# Exploring a nanobody interface with Darcynin 1

A glutamine sits on a helix of Darcynin 1, a protein from Enterobacterales, between a run of positively charged side chains and a hydrophobic patch. That mixed surface is the target for a 117-residue nanobody.

Target sequence: MKYVIIWTLVFHDKWNALTRNERKKLQNTSLPEILEKYHSTISLRTIDTEGFTAEFQDFVIIETENLSDYYCMLQDMRNTLVFSEKYLSISKVFMGIENAHEIYDDN

Starting binder: EVQLVESGGGLVQPGRSLTLSCAASGSIVELYEMGWYRQAPGKQRELVAAIGFFSTDYADSVKGRFTISRDNAKNSIYLQMNSLRPEDTALYYCARDYDRDSDELYWGQGTQVTVSS

Folding the sequences together gives this model.
């Protein structure tokens, strides 16, 4: 069973005020370690939406068969300076099951 | 060990387009900030474009003309270069952060882009 989760991201003024080197260092503090920890069970990719909506700047598309790992990754992300210091926020979360009707029909 | 292999360079006329590719091995590109740098003869190597997990950055001279992208399935990054100018002539390098606390980078061997009539 494959879950698809979408995060909408809001980039706050303090993030936009950073230089490139500051953004790089902030992201490098904890983020690669978290992404590597869950790389085998969770797929993440970021989609830039700034040119298409004003409500938020990016989607993150998350795919996994392991909701326990998703929950732990979410907590690890919340503990990074990027999120805990409100450089970025997750504003909305959407979740679904890929091809859920097929799962029902096969049961 | 990390290896980065650039391709897609060549000789092109001004106003035309090129796509550079960088295939990585020994490292998963989606986990790290990746970038394209360039070095013209007699000049210092300069950042062209960088892609992190939450941010994309461009040199002012290429904004609106160049686009960096990442394909996680192919473990690769790309540089789409549109509206090429003679001043874009350079050796282009793919780069990855060496480790999370360092300013050092892993470098590829480079691919030559020459924009000339």
């Amino acid at each position: 069973m494959k879950y698809v989760i979408i995060w909408t991201l809001v980039f706050h003024d303090k993030w936009n005020a950073l230089t490139r080197n500051e953004r790089k260092k902030l992201q490098n503090t904890s983020l690669p370690e978290i992404l590597e920890k869950y790389h085998s069970t969770i797929s993440l990719r970021t989609i830039d939406t700034e040119g298409f909506t004003a409500e938020f700047q990016d989607f993150v598309i998350i795919e996994t068969e392991n909701l326990s790992d998703y929950y732990c990754m979410l907590q690890d992300m919340r503990n990074t300076l990027v999120f805990s210091e409100k450089y970025l926020s997750i504003s909305k979360v959407f979740m679904g099951i890929e091809n859920a009707h097929e799962i029902y029909d096969d049961n | 060990e990390v290896q980065l292999v650039e391709s897609g360079g060549g000789l092109v006329q001004p106003g035309r387009s090129l796509t550079l590719s960088c295939a990585a091995s020994g490292s998963i590109v989606e986990l790290y900030e990746m970038g394209w740098y360039r070095q013209a003869p007699g000049k210092q190597r300069e950042l062209v474009a960088a892609i992190g997990f939450f941010s994309t950055d461009y040199a002012d001279s290429v904004k609106g003309r160049f686009t960096i992208s990442r394909d996680n399935a192919k473990n690769s990054i790309y540089l789409q270069m549109n509206s090429l100018r003679p001043e874009d002539t350079a050796l282009y390098y793919c780069a990855r952060d060496y480790d999370r606390d360092s300013d050092e980078l892993y470098w590829g061997q480079g691919t030559q882009v020459t924009v000339s009539s």

Every structure and binding outcome here is computed rather than measured. Numbering runs sequentially along each chain, not by an antibody scheme. Each candidate is compared with the parent sequence, the best design so far.

## p.Gly52Phe/p.Asp97Glu

Does p.Gly52Phe/p.Asp97Glu loosen the binder's hold?

Prediction: No, the modelled hold becomes firmer.

In the binder's CDR2 loop, Gly52 only grazes target Gln27. Phe52 lies against target Lys24, Gln27 and Asn28, with a backbone hydrogen bond to Gln27. In CDR3, Glu97 keeps the aspartate's salt bridge to target Lys24 but drops its hydrogen bond to Asn28. The added packing may help, though the pose also shifts and neither substitution is isolated. Both carry forward.

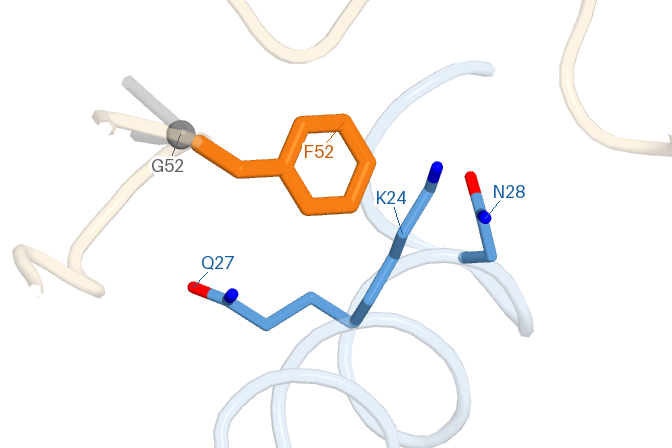
Binder p.Gly52Phe, old side chain gray and new orange, with target Lys24, Gln27 and Asn28 in blue. These views use one predicted model apiece and draw its polar contacts as dashes; the description keeps to bonds found in a majority of the models.

## p.Ser55His/p.Tyr58Asn

Would p.Ser55His/p.Tyr58Asn make binding worse or better?

Prediction: Worse, in the model.

Binder Ser55 rests against target Trp15 and Arg23, whereas histidine meets Phe11 instead. Binder position 58 loses its faint contact with target Asp48, and Phe52 loses its backbone bond. The larger histidine may unsettle the loop. Neither substitution is kept.

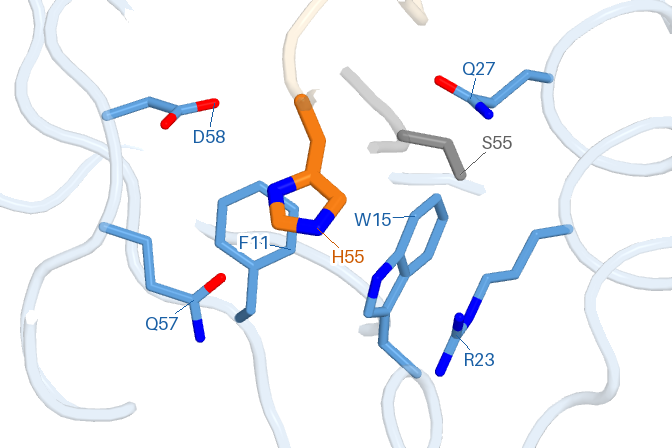
Binder p.Ser55His near target Phe11, Trp15 and Arg23.

## p.Glu30Tyr

Could p.Glu30Tyr boost binding?

Prediction: No, computed binding stays about level.

In CDR1, Glu30 hydrogen-bonds to target His39, while tyrosine leans on Leu35 and His39. Trading a polar bond for packing appears to be an even exchange, and the parent sequence stands.

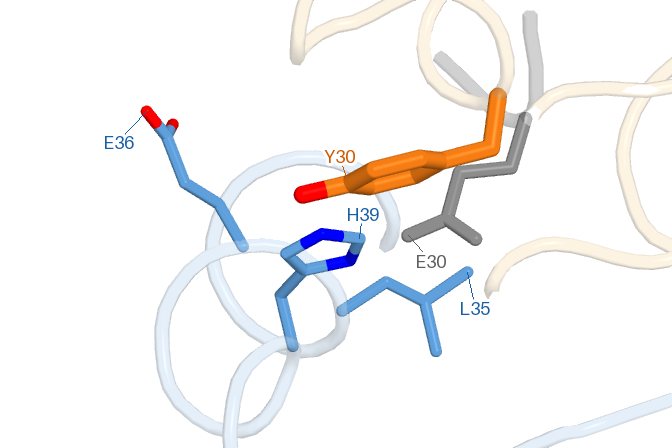
Binder p.Glu30Tyr near target Leu35, Glu36 and His39.

## p.Phe52Gly/p.Tyr98Val

Should the p.Phe52Gly/p.Tyr98Val candidate bind worse than the parent sequence?

Prediction: Yes, it is expected to bind worse.

Returning to glycine strips away the ring's packing along target Lys24, Gln27 and Asn28. Binder position 98 has no lasting target contact as either residue, so position 52 is the likelier cause, although an indirect effect on CDR3 remains possible. The pair is discarded.

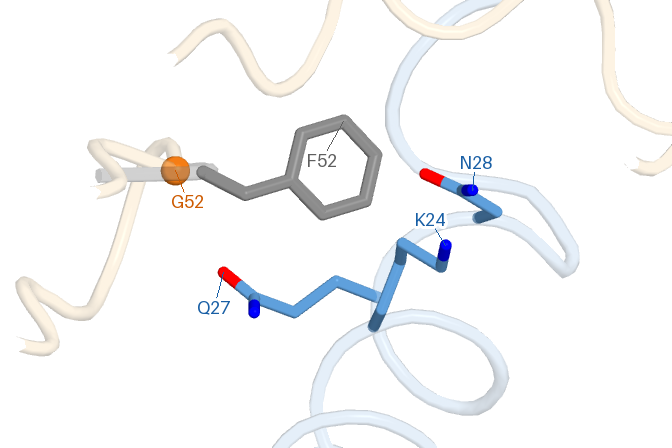
Binder p.Phe52Gly beside target Lys24, Gln27 and Asn28.

## p.Ile28Arg

Does p.Ile28Arg strengthen the binder's hold?

Prediction: Yes, predicted binding strengthens.

Ile28 in CDR1 simply touches target His39. Arginine preserves that contact and adds a hydrogen bond, so its long stem and polar tip plausibly suit this loop histidine. Binder Leu47 also regains contact with target Arg20. Arg28 joins the parent sequence.

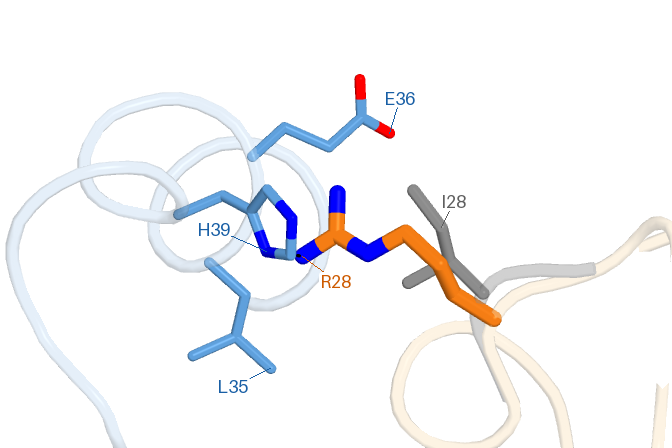
Binder p.Ile28Arg near target Leu35, Glu36 and His39.

## p.Glu97Arg

Does p.Glu97Arg reduce how well the binder holds on?

Prediction: Yes, the modelled hold is greatly reduced.

Binder Glu97 forms a salt bridge with target Lys24. Arginine puts a positive charge beside both Lys24 and Arg20 of the target, probably turning attraction into repulsion. Glu97 stays.

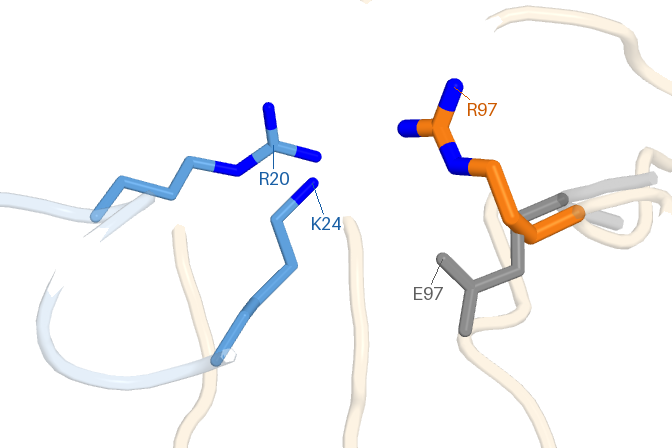
Binder p.Glu97Arg beside target Arg20 and Lys24.

## p.Phe52Tyr/p.Phe54Tyr

Hypothetically, would p.Phe52Tyr/p.Phe54Tyr bind worse or better?

Prediction: Worse, as computed.

Binder Tyr52 retains its packing and adds a hydrogen bond to target Asn28. Binder Phe54 occupies the hydrophobic patch of target Leu9, Phe11, Leu31, Phe83 and Leu88. Tyrosine there loses Phe11 and Leu31 while picking up Trp15, Gln27 and Val82. A hydroxyl may be costly in such oily surroundings, but the two effects cannot be separated. Neither substitution is kept.

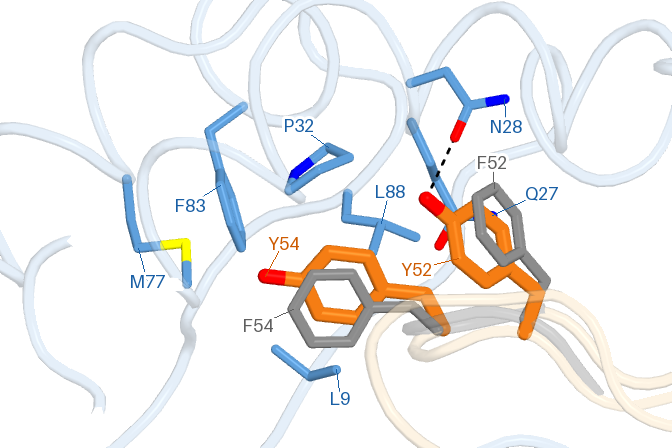
Binder p.Phe52Tyr/p.Phe54Tyr among target Leu9, Gln27, Asn28, Phe83 and Leu88.

## p.Ala50Asp

Could p.Ala50Asp boost affinity?

Prediction: No, predicted affinity falls sharply.

Ala50 in CDR2 just brushes target Arg20, and aspartate makes closer contact and a salt bridge. These contacts do not explain the loss, though stripping water from a carboxylate could cost more than the bridge returns. Ala50 stays.

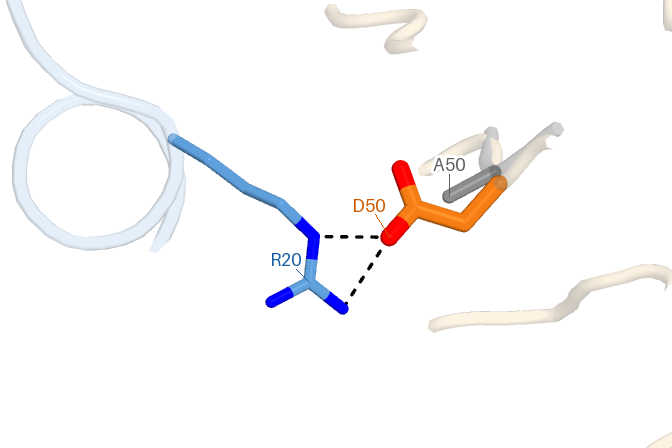
Binder p.Ala50Asp beside target Arg20.

## p.Glu30Tyr/p.Phe54Met

Should we expect p.Glu30Tyr/p.Phe54Met to bind worse than the parent sequence?

Prediction: Yes, far worse in the model.

Binder Tyr30 gains contact with target His39 and a hydrogen bond to Glu36. Binder Met54 keeps the backbone bond to target Gln27 and touches Val60 and Leu88, but gives up Leu9, Phe11, Leu31 and Phe83. Since p.Glu30Tyr alone is neutral in an earlier parent sequence, suspicion falls on the loss of the broad aromatic ring. Both are dropped.

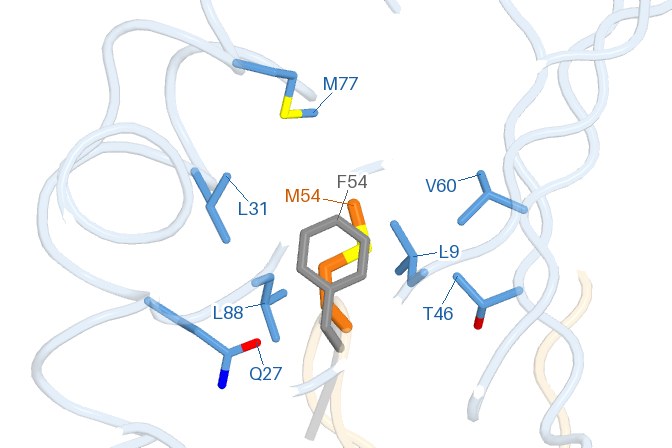
Binder p.Phe54Met among target Leu9, Leu31, Val60 and Leu88.

## p.Phe53Tyr

Does p.Phe53Tyr strengthen binding?

Prediction: No, computed binding gets much weaker.

Either ring at this CDR2 position contacts target Gln27, Leu31, Pro32 and Leu35, so the local packing offers no explanation. The hydroxyl finds no hydrogen-bond partner on the target, which may be costly, and binder Ser55 loses its bond to target Arg23. The parent sequence stands.

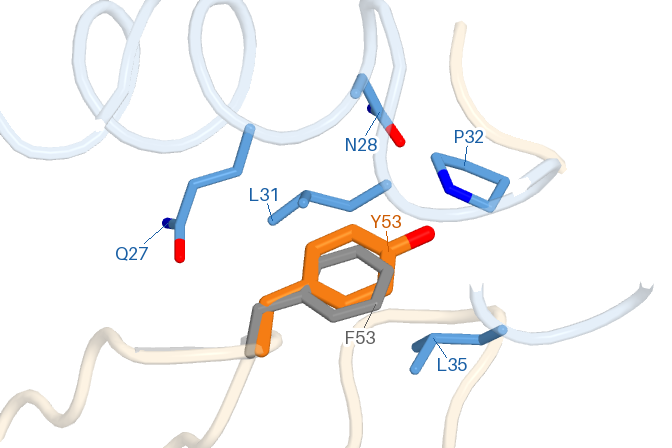
Binder p.Phe53Tyr against target Gln27, Leu31, Pro32 and Leu35.

## p.Arg28Asn/p.Phe53Pro

Does p.Arg28Asn/p.Phe53Pro weaken the binder's grip?

Prediction: Yes, the predicted grip is far weaker.

In the parent sequence, Arg28 bonds to target His39 and Phe53 covers the helical surface around target Leu31. This candidate cannot be placed reliably, so its contacts are unknown. Proline may distort CDR2, and asparagine may lack arginine's reach. Neither is kept.

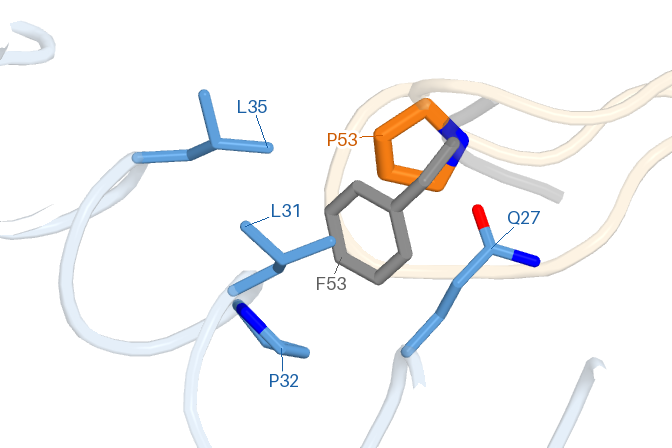
Binder p.Phe53Pro with target Gln27, Leu31, Pro32 and Leu35.

## p.Phe52Gln/p.Phe53Leu

Would p.Phe52Gln/p.Phe53Leu make this a worse binder or a better one?

Prediction: Far better, as modelled.

Binder Gln52 still lies against target Lys24 and Gln27, and now hydrogen-bonds to both Gln27 and Asn28. Binder Leu53 keeps hydrophobic contact with target Leu31 and Leu35, reaches Thr46, and makes backbone hydrogen bonds to Gln27 and Thr46. Binder Ser55 and Glu97 gain bonds to target Gln27 and Asn28, respectively.

Slimmer side chains may let CDR2 settle where its polar groups find partners. The credit belongs to the pair, and both carry forward.

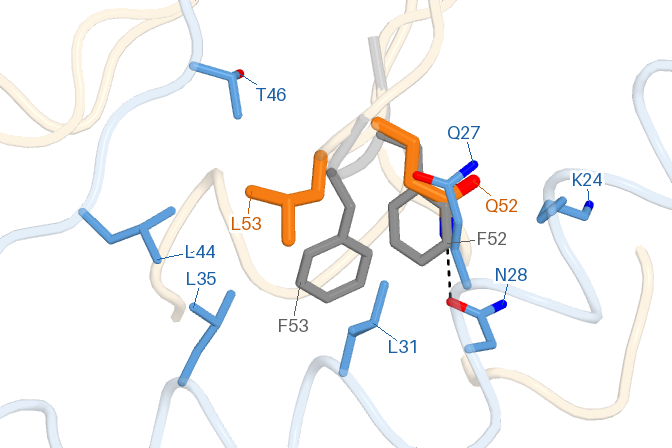
Binder p.Phe52Gln/p.Phe53Leu with target Gln27, Asn28, Leu31, Leu35 and Thr46.

## p.Arg28Tyr/p.Asp57Glu

Could p.Arg28Tyr/p.Asp57Glu boost binding?

Prediction: No, binding is expected to stay roughly level.

Binder Tyr28 touches target His39 without arginine's hydrogen bond, but binder Glu30 supplies one, perhaps compensating. In CDR2, Glu57 reproduces aspartate's contact with target Arg20 and salt bridge to Arg23. The parent sequence is unchanged.

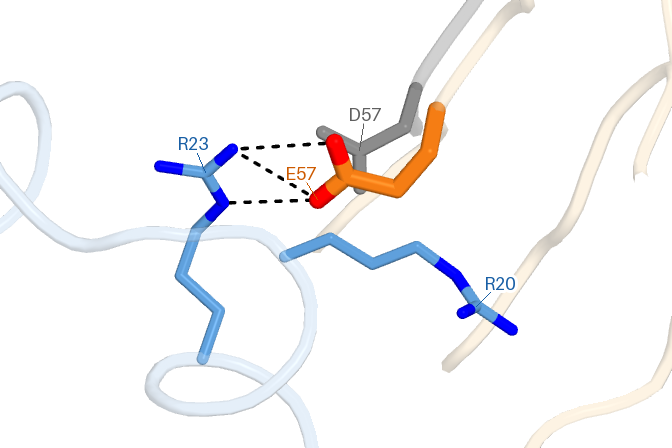
Binder p.Asp57Glu beside target Arg20 and Arg23.

## p.Glu97Arg/p.Arg100Tyr

Should p.Glu97Arg/p.Arg100Tyr bind less well than the parent sequence?

Prediction: Yes, its computed binding is far worse.

In CDR3, Tyr100 preserves arginine's contacts with target Asn28 and Pro32 and adds a backbone bond. Binder Arg97 loses glutamate's hydrogen bond to target Asn28 and again brings positive charge near Lys24. Given the result for p.Glu97Arg alone, repulsion is the likely problem. The pair is discarded.

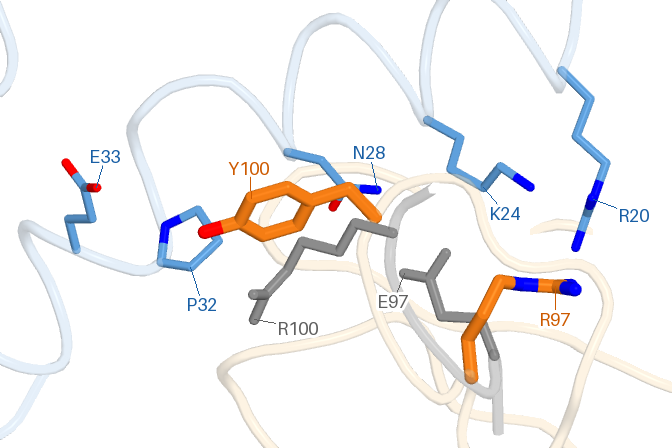
Binder p.Glu97Arg/p.Arg100Tyr near target Lys24, Asn28 and Pro32.

## p.Glu33Asp/p.Glu97His

Does p.Glu33Asp/p.Glu97His tighten the binder's hold?

Prediction: No, the modelled hold is much weaker.

In CDR1, Asp33 retains the salt bridge to target Arg20 and contact with Lys24. Binder His97 exchanges the hydrogen bond to target Asn28 for one to Lys24. Removing a negative charge beside this basic stretch may be the cost, though the shorter acid at 33 could contribute. Neither is kept.

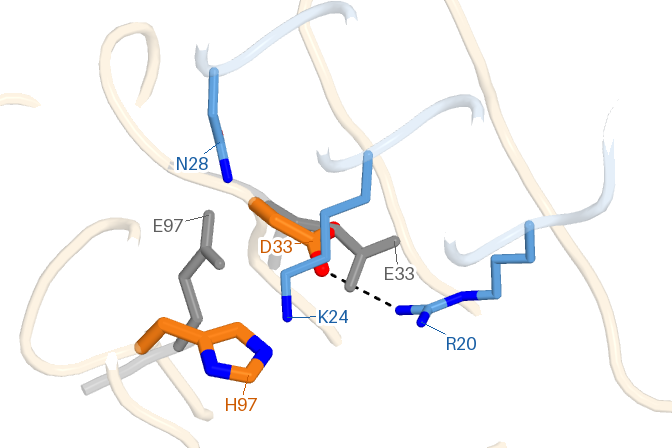
Binder p.Glu33Asp/p.Glu97His near target Arg20, Lys24 and Asn28.

## p.Gln52Trp

Does p.Gln52Trp reduce the binder's hold?

Prediction: Yes, the predicted hold drops steeply.

Tryptophan covers more of the target than glutamine, extending to Pro32, and still bonds to Gln27 and Asn28. However, binder Leu53 and Ser55 lose their hydrogen bonds to target Gln27, and Leu53 loses its packing against Thr46. The bulky ring seems to gain contact at its neighbors' expense. Gln52 stays.

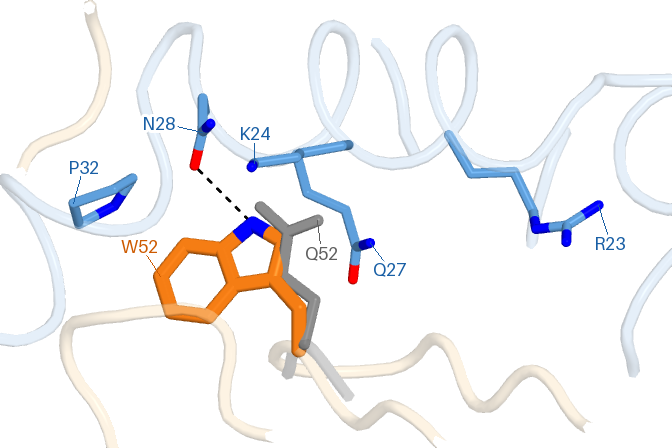
Binder p.Gln52Trp against target Lys24, Gln27, Asn28 and Pro32.

## The resulting design

The best design overall carries p.Ile28Arg/p.Gly52Gln/p.Phe53Leu/p.Asp97Glu. It is predicted to bind far better than the starting nanobody, with a confidently modelled interface.

Final binder: EVQLVESGGGLVQPGRSLTLSCAASGSRVELYEMGWYRQAPGKQRELVAAIQLFSTDYADSVKGRFTISRDNAKNSIYLQMNSLRPEDTALYYCAREYDRDSDELYWGQGTQVTVSS

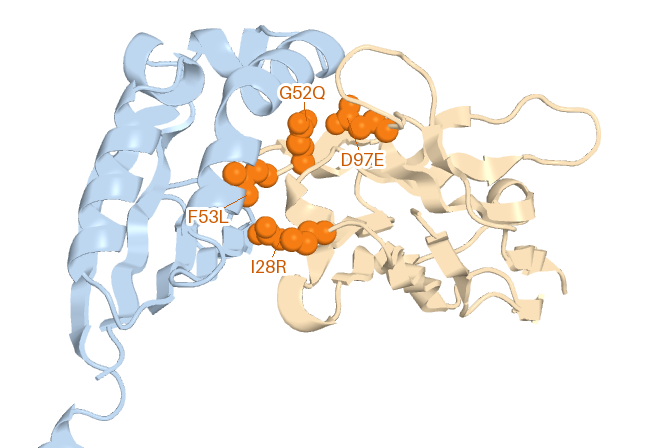
The final complex, target pale blue and binder pale orange, with side chains that differ from the start as orange spheres.

## What Darcynin 1 wants from a binder

The predictions favor an interface carried by CDR2 and hydrogen-bonded around target Gln27. That means a medium-sized polar glutamine at binder position 52, paired with a compact hydrophobic leucine at 53, and phenylalanine at 54 for the hydrophobic patch.

They also favor acids facing target Arg20, Arg23 and Lys24: the binder retains Glu33 and Glu97, and either acid appears to serve at 57. At binder position 28, arginine offers target His39 both packing and a hydrogen bond.

In the binder, the predictions argue against arginine at 97, tryptophan at 52, tyrosine at 53 and aspartate at 50, despite its salt bridge. Glycine at 52, proline at 53, tyrosine or methionine at 54, and histidine at 55 or 97 also look unfavorable, though that evidence comes from paired substitutions.